Mutating an antibody against a HigA antidote protein

A glutamate on one of the target's helices sat amid a patch of acidic, methionine and aromatic side chains, facing the heavy chain of an antibody Fv. The target was a HigA family addiction module antidote protein from the Terrabacteria group. All structures and binding effects described here were computed, not measured.

Target sequence: MNIMANIRRFHPGMYIKETLEAMEMTAREFSARTGIYERTLSAIINGNEDITFDIAYKLSLYFYNSVNYWTNLQNQYNLYTYEIESEKEL

Starting antibody: VH: EVQLVESGGGLVQPKGSLKLSCAASGFTFSDDSMNWVRQAPGKGLEWVARILKEELNYVTYYADSVKDRFTISRDDSQSMLYLQMNNLKTEDTAMYYCVRRAFRYWGQGTSVTVSS VL: DIQMTQSPASLSASVGETVTITCRASGNIGLYLAWFQQKQGKSPQLLVYNTSKLADGVPSRFSGSGSGTQYSLKINSLQPEDFGSYYCQHFVLSTATFGGGTKLEIK

Folding the sequences together gives this model.
């Protein structure tokens, strides 16, 4: 799903961060509940690691939403950053 | 310490409009996503809308019951949350609460009555 | 969408009794479930979050439990200040759903 069609894209980890803050759930607790390693989760939240297909599945089970919700967020971010970097290299 | 004070409620006719406000204090407003929750007289709680913080580009979410009629917005420089309610229906009659992101802090509410 | 079915809708009990309120989800939500207390004429107050964690200042006679689709709030040794309405809440990805509520009345 395209959350924002025409403005800057944020790394998908920011949405996870906001959701965990709203739930008052620590990354450690979320890791235990989802099976996503705490180190991997922290890296995603900080924007240092992509949401892989495996992680997207685990998130979709947790949030009761589609795998495509997460892969689309990641793809939109990747495309955005690629376009920005490609334009600078011209 | 944390305070959320709603205002702008009142009596309005069906198909009318009303804008609610919530003045926030005691925390860094711009760091928090915010919600509106309502409660019809003698009924349960119903989440209405959420607006994310600036860091997440102020993305908004709405309950299906109010989608396309209500607009949540915020002014971080004034620490204000808003709810613009258009095309009001009698079933929108409720106490409206301003609620901080984790649902730990609730305002006292402002009453909206939609009646012909 | 997940629907939250809360039961019972109302409950009468005496001071000193132990009561249990349940909340059933229409699908697996085994991650976040909260409970709120609302006394008549007051704003709701958070009691339990993350299924079993007590909010600050909530007495230990309150406890939450559950997994999958079935969740419970237990109140041991009811006190006069415990009477009021209780709501469960599921929060998922920036949206929330409340249960229909349970009114706990003094017998």
């Amino acid at each position: 799903m395209n959350i924002m069609a025409n403005i800057r894209r944020f790394h998908p980890g920011m949405y996870i961060k906001e959701t965990l803050e709203a739930m008052e759930m620590t990354a450690r607790e979320f890791s235990a509940r989802t099976g996503i390693y705490e180190r991997t989760l922290s890296a995603i939240i900080n924007g240092n690691e992509d949401i892989t297909f495996d992680i997207a599945y685990k998130l979709s089970l947790y949030f009761y939403n589609s795998v495509n919700y997460w892969t689309n967020l990641q793809n939109q971010y990747n495309l955005y950053t690629y376009e920005i970097e490609s334009e600078k290299e011209l | 310490e944390v305070q959320l004070v709603e205002s702008g409620g009142g009596l309005v006719q069906p198909k009318g409009s009303l804008k609610l406000s919530c003045a926030a204090s005691g925390f860094t407003f711009s760091d928090d996503s915010m919600n509106w929750v309502r409660q019809a007289p003698g009924k349960g709680l119903e989440w209405v809308a959420r607006i994310l913080k600036e860091e997440l580009n102020y993305v908004t979410y709405y309950a299906d019951s109010v989608k396309d009629r209500f607009t949540i917005s915020r002014d971080d420089s004034q620490s204000m949350l808003y709810l613009q309610m258009n095309n009001l229906k009698t079933e929108d009659t409720a106490m409206y609460y301003c609620v901080r992101r984790a649902f730990r802090y609730w305002g006292q509410g402002t009453s909206v009555t939609v009646s012909s | 969408d997940i629907q939250m079915t809360q039961s019972p809708a109302s409950l009468s009990a005496s001071v000193g009794e132990t009561v249990t309120i349940t909340c059933r989800a229409s699908g697996n939500i085994g991650l976040y479930l909260a409970w709120f207390q609302q006394k008549q004429g007051k704003s709701p107050q958070l009691l339990v979050y993350n299924t079993s964690k007590l909010a600050d200042g909530v007495p230990s006679r309150f406890s939450g439990s559950g997994s999958g689709t079935q969740y419970s709030l237990k109140i041991n040794s009811l006190q006069p200040e415990d009477f009021g309405s209780y709501y469960c809440q599921h929060f998922v990805l920036s949206t929330a759903t409340f249960g229909g509520g349970t009114k706990l009345e003094i017998k």

Antibody residues are marked HC (heavy chain) or LC (light chain) and numbered sequentially along each chain. Unmarked residues belong to the target. A script chose the mutations, and each round was compared with the parent sequence, the best design up to that point.

Round 1 combined HC L56N in CDR-H2 with LC L31G in CDR-L1. HC L56 had rested against M14 and E18, and LC L31 against R33 and Y62. The pair was predicted to impair binding severely, and no reliable pose emerged. Both mutations removed nonpolar surface, but their effects could not be separated.

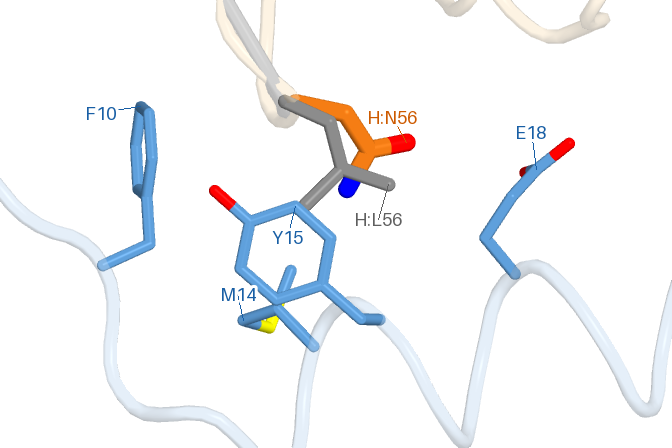
HC L56N overlaid on the earlier pose, with the old side chain in gray, the new one in orange, and target residues F10, M14, Y15 and E18 in blue. Only one of the repeated predictions is pictured each time, with dashes for its possible hydrogen bonds; the text goes by what most predictions agree on, which may be fewer bonds.

In round 2, HC R50S replaced a CDR-H2 arginine that formed a salt bridge with E18. The variant ranked lower and could not be placed on the target with confidence. Serine is short and neutral, so it probably left that carboxylate without its charged partner.

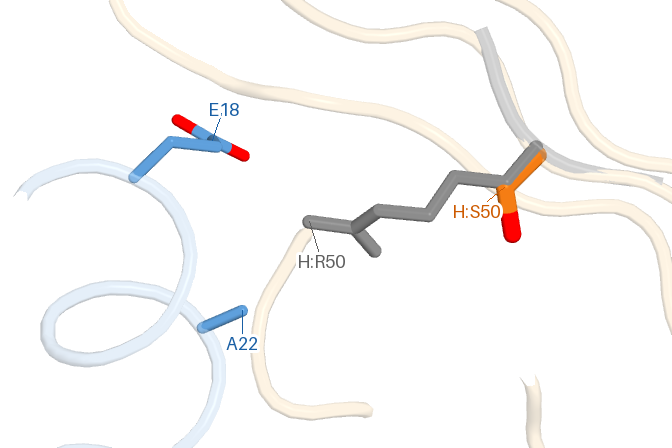
HC R50S overlaid on the earlier pose, with E18 and A22.

Round 3 tried LC L31P, changing the leucine that lay against R33 and Y62. The predicted effect was negative, and the pose was uncertain. Proline, like glycine before it, lacks leucine's reach and alters backbone flexibility, either of which may have mattered.

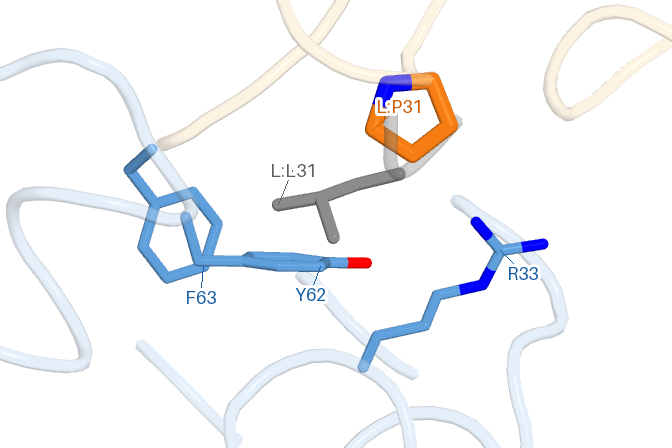
LC L31P with R33, Y62 and F63.

HC R101N, in round 4, changed a CDR-H3 arginine that was paired with E21. This was predicted to improve binding, and the variant became the parent sequence. The asparagine gave up the salt bridge and settled against A22. A compact side chain may have fitted more easily there, though the contacts alone did not explain the gain.

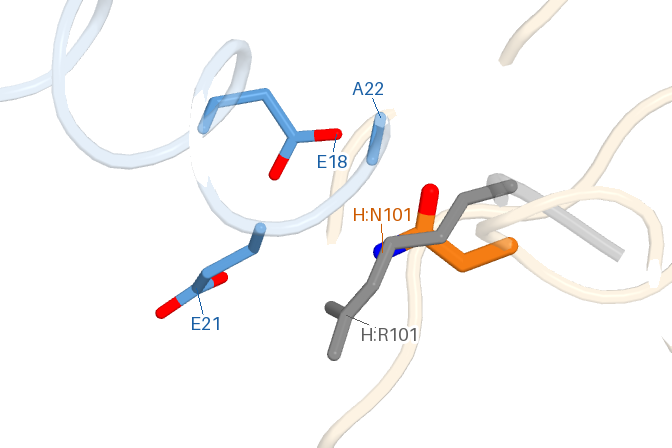
HC R101N with E18, E21 and A22.

Round 5 introduced HC E55I in CDR-H2, where the glutamate touched M14 and, in the new parent, formed a salt bridge with K17. The mutant was predicted to bind worse. Isoleucine kept the M14 contact but could not pair with the lysine, which likely accounted for the drop.

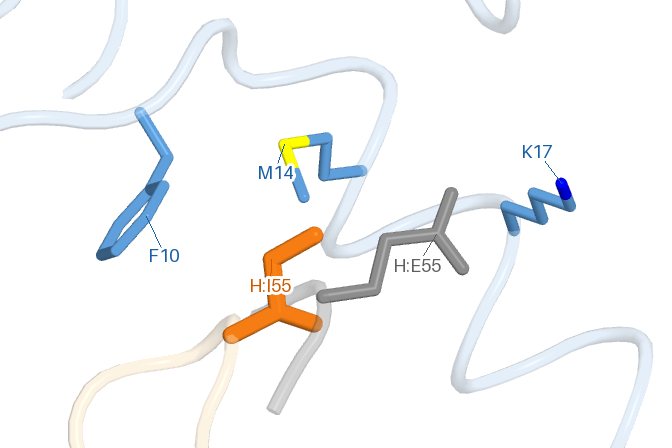
HC E55I with F10, M14 and K17.

Round 6 joined HC A102G in CDR-H3 with LC L31G. The alanine had sat against A22 and E24, while the leucine by now only grazed R33. This design ranked lower. HC G102 scarcely reached A22, LC G31 made no lasting contact, and the pose shifted. Hydrogen bonds from LC G30 to Y62 and LC N50 to R33 disappeared, and HC E55 moved near the like-charged E21. Trimming both side chains may have loosened the fit.

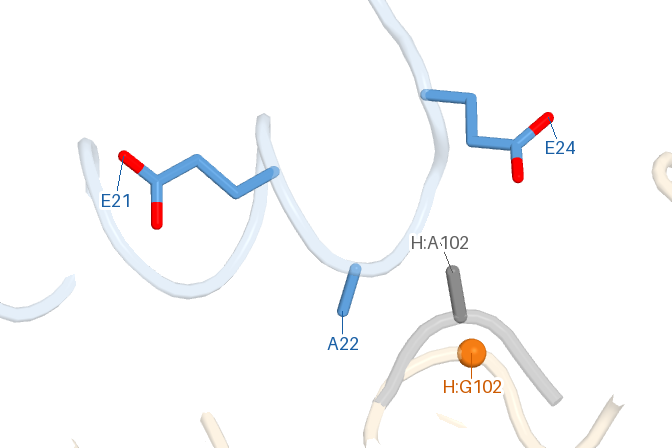
HC A102G with E21, A22 and E24.

In round 7, HC K53Y replaced a CDR-H2 lysine that formed a salt bridge with E21. Predicted binding was essentially unchanged, and the parent was kept. Tyrosine hydrogen-bonded to the same glutamate, and LC N50 gained a hydrogen bond to E29. A neutral donor apparently served about as well as a charge here.

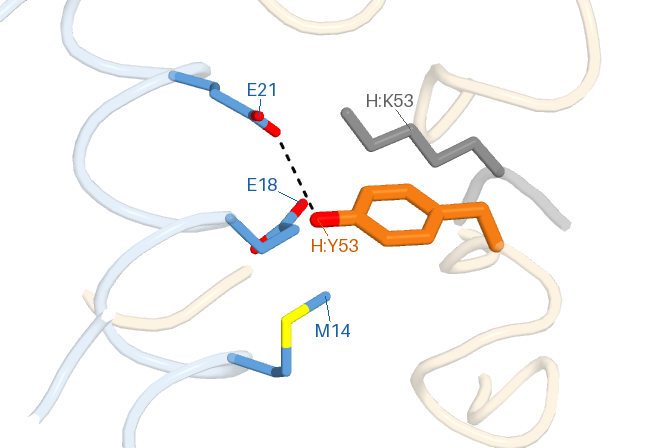
HC K53Y with M14, E18 and E21.

Round 8 brought in HC L52F and HC R104F. The CDR-H2 leucine had leaned on E18, and the CDR-H3 arginine had paired with E24. The predicted effect was strongly negative, with no dependable pose. Crowding near E18 and the loss of a charged partner for E24 were both plausible causes.

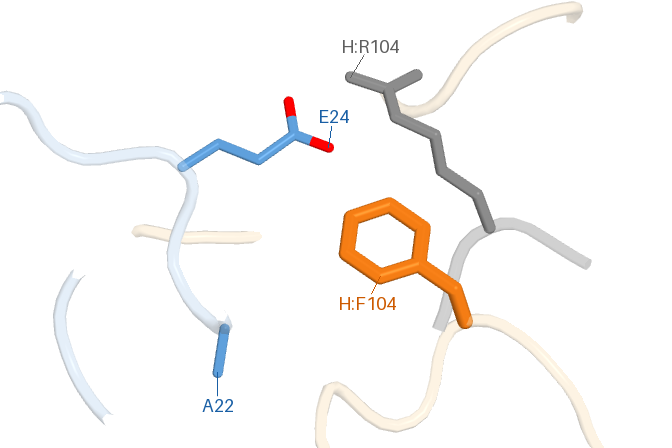
HC R104F with A22 and E24.

Round 9 made HC N57D, at a CDR-H2 residue touching F10, together with HC R104K, at the partner of E24. The variant was predicted to bind much worse. The aspartate kept F10 and added a salt bridge with R9, but the lysine held no stable contact, and LC L93 moved from F63 to Y15. E24 may need arginine's longer, broader head group, although neither mutation was tested alone.

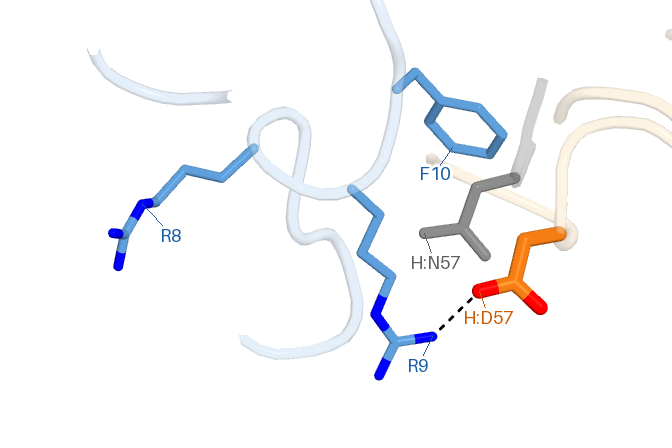
HC N57D with R8, R9 and F10.

Round 10 tested HC A102G by itself, removing the methyl group that met A22 and E24. It was predicted to impair binding. As in round 6, glycine only brushed A22, and LC N50 lost its hydrogen bond to R33. Even this small side chain seemed to help seat the loop.

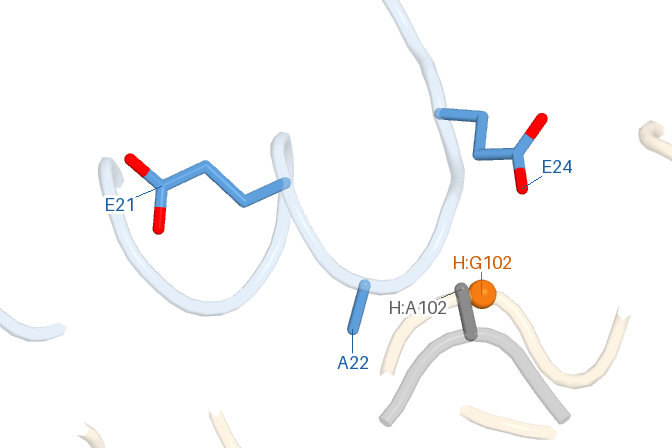
HC A102G with E21, A22 and E24.

In round 11, HC L52D accompanied the framework mutation LC Y49F. The original residues had touched E18 and E24, respectively. The combination ranked lower. The phenylalanine lay against M23 and E24, but the aspartate found no steady partner, and the pose moved, breaking the salt bridges from HC K53 to E21 and HC E55 to K17. Repulsion between the aspartate and E18 was a reasonable, unproven explanation.

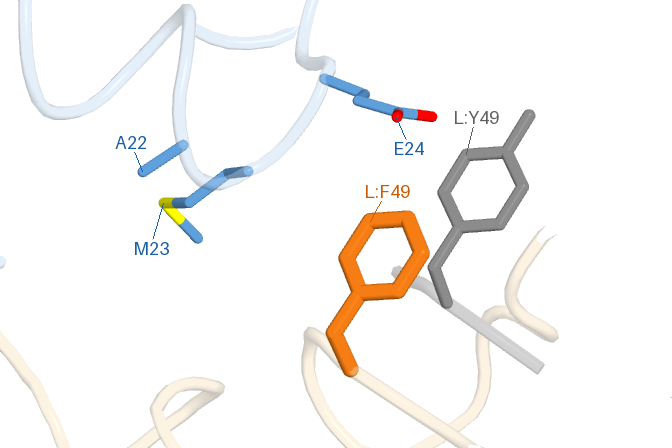
LC Y49F with A22, M23 and E24.

HC S33L, in round 12, replaced a CDR-H1 serine that hydrogen-bonded to E18. Binding was predicted to be far worse, and no trustworthy pose was found. Leucine cannot make that bond and was probably too bulky for the space.

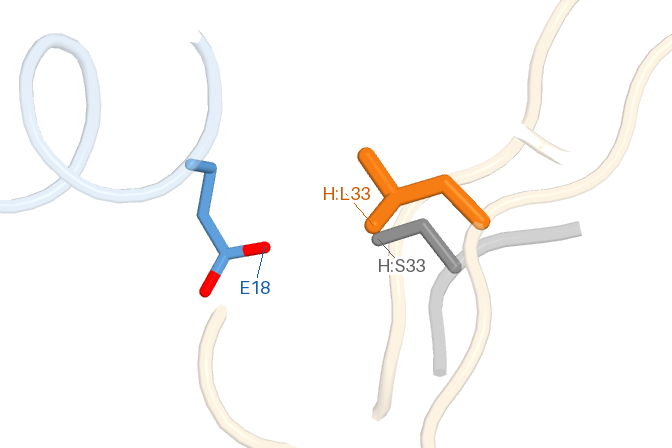
HC S33L with E18.

Round 13 changed the asparagine beside F10 with HC N57R. The predicted effect was negative. Arginine still touched F10, but HC N101 lost A22, HC A102 lost E24, and HC E55 approached E21. The unchanged local contact offered little explanation, so the cost may have come from these wider disturbances.

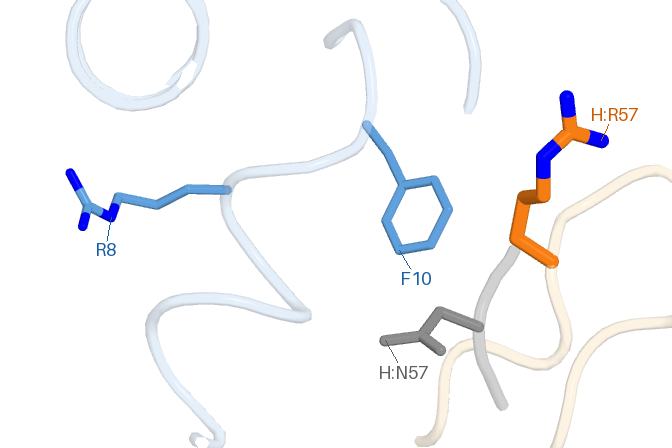
HC N57R with R8 and F10.

Round 14 paired HC S33E with HC N57L, altering the residues that met E18 and F10. The design ranked far lower and had no convincing pose. Like leucine in round 12, glutamate was larger than serine and lacked its hydroxyl, and it could also have repelled E18. The contribution of HC N57L remained unknown.

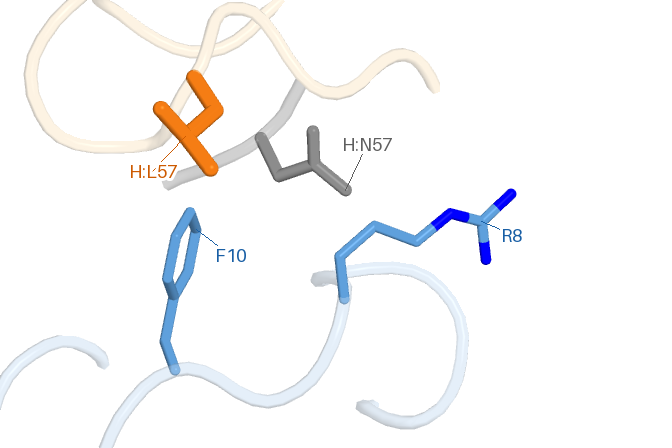
HC N57L with R8 and F10.

Round 15 combined LC Y32F in CDR-L1 with LC F91I in CDR-L3, whose rings had rested on M23 and A22, respectively. The mutations were predicted to impair binding greatly. LC F32 touched T19, M23, F30, Y62 and F63, and LC I91 touched A22 and M23. However, LC G30 lost its hydrogen bond to Y62, LC N50 lost its bond to R33, and LC L93 left F63. The broader nonpolar contact apparently did not make up for these losses.

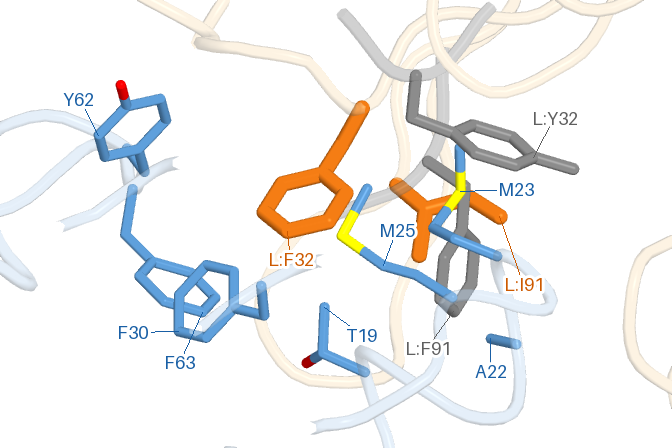
LC Y32F and LC F91I with T19, A22, M23, M25, F30, Y62 and F63.

Round 16 returned to the arginine paired with E18, this time with HC R50H. The variant ranked much lower, without a reliable pose. Histidine is shorter and mostly neutral, so, like serine, it probably could not sustain the salt bridge.

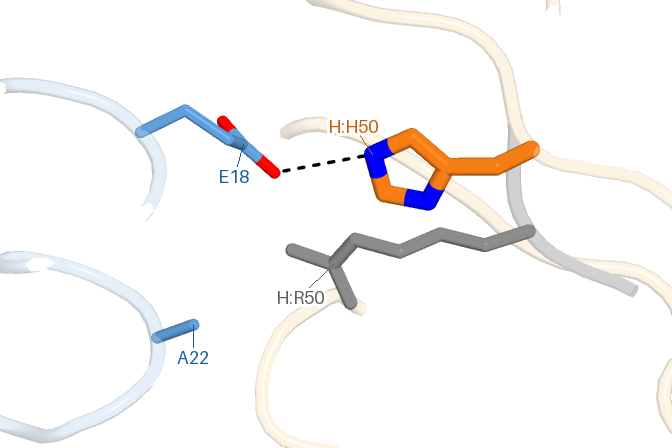
HC R50H with E18 and A22.

In round 17, HC N101R restored the original arginine, and LC V92A shortened a CDR-L3 side chain. The asparagine had touched A22, and the valine F63. The predicted effect was strongly positive, and this became the parent sequence. HC R101 formed salt bridges with both E18 and E21 and lay against A22, while LC A92 met Y64. The LC N28 backbone gained a hydrogen bond to Y64, and HC L52 and HC L56 reached Y15. The salt bridges from HC R50 to E18 and HC E55 to K17 were lost. The smaller alanine may have let the antibody settle differently, bringing HC R101 within reach of both glutamates.

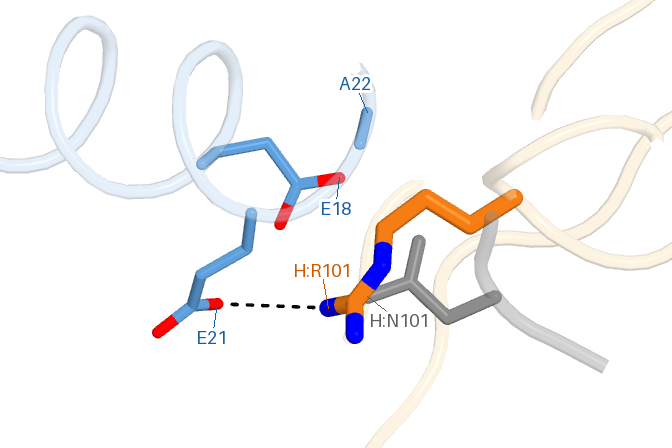
HC N101R with E18, E21 and A22.

The round 17 design was the best overall, with a confidently modelled interface, and it was predicted to bind far better than the start. Because HC 101 had reverted, LC V92A was its only net mutation, so that comparison isolated the alanine's benefit.

Final antibody: VH: EVQLVESGGGLVQPKGSLKLSCAASGFTFSDDSMNWVRQAPGKGLEWVARILKEELNYVTYYADSVKDRFTISRDDSQSMLYLQMNNLKTEDTAMYYCVRRAFRYWGQGTSVTVSS VL: DIQMTQSPASLSASVGETVTITCRASGNIGLYLAWFQQKQGKSPQLLVYNTSKLADGVPSRFSGSGSGTQYSLKINSLQPEDFGSYYCQHFALSTATFGGGTKLEIK

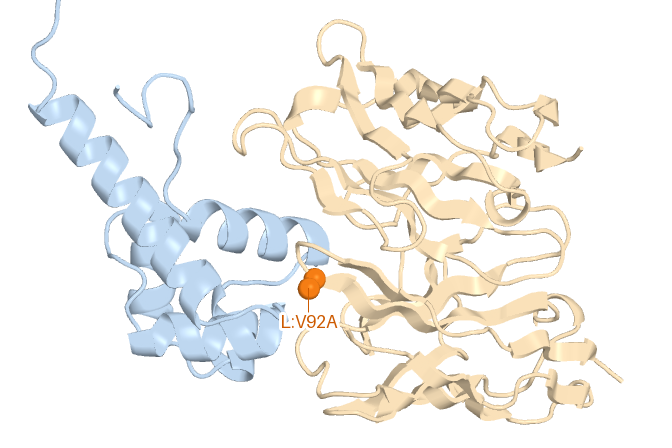
The final complex, with the target in pale blue, the antibody in pale orange and the side chain that differs from the start as orange spheres.

For this target, the predictions favored meeting the acidic E18, E21 and E24 with positive charges and hydrogen bond donors. That meant a small serine at HC 33, lysine or tyrosine at HC 53, and arginine at HC 101 when LC 92 was alanine. Arginine at HC 104 served E24, though it was never changed alone. Arginine also outranked both replacements at HC 50, even though its salt bridge was absent from the final model.

Around these charges, the best model placed HC L52 and HC L56 on Y15 and E18, HC A102 on E24, and LC L31, LC Y32, LC F91 and LC L93 on the largely nonpolar surface of M23, F30, Y62 and F63. Alanine at LC 92 suited Y64, and LC N50 and LC K53 supplied polar partners for E29. The predictions argued against bulk at HC 33, isoleucine at HC 55, arginine at HC 57, glycine at HC 102 and proline at LC 31. More tentatively, they disfavored new acids beside E18 and extra nonpolar contact gained at the expense of hydrogen bonds.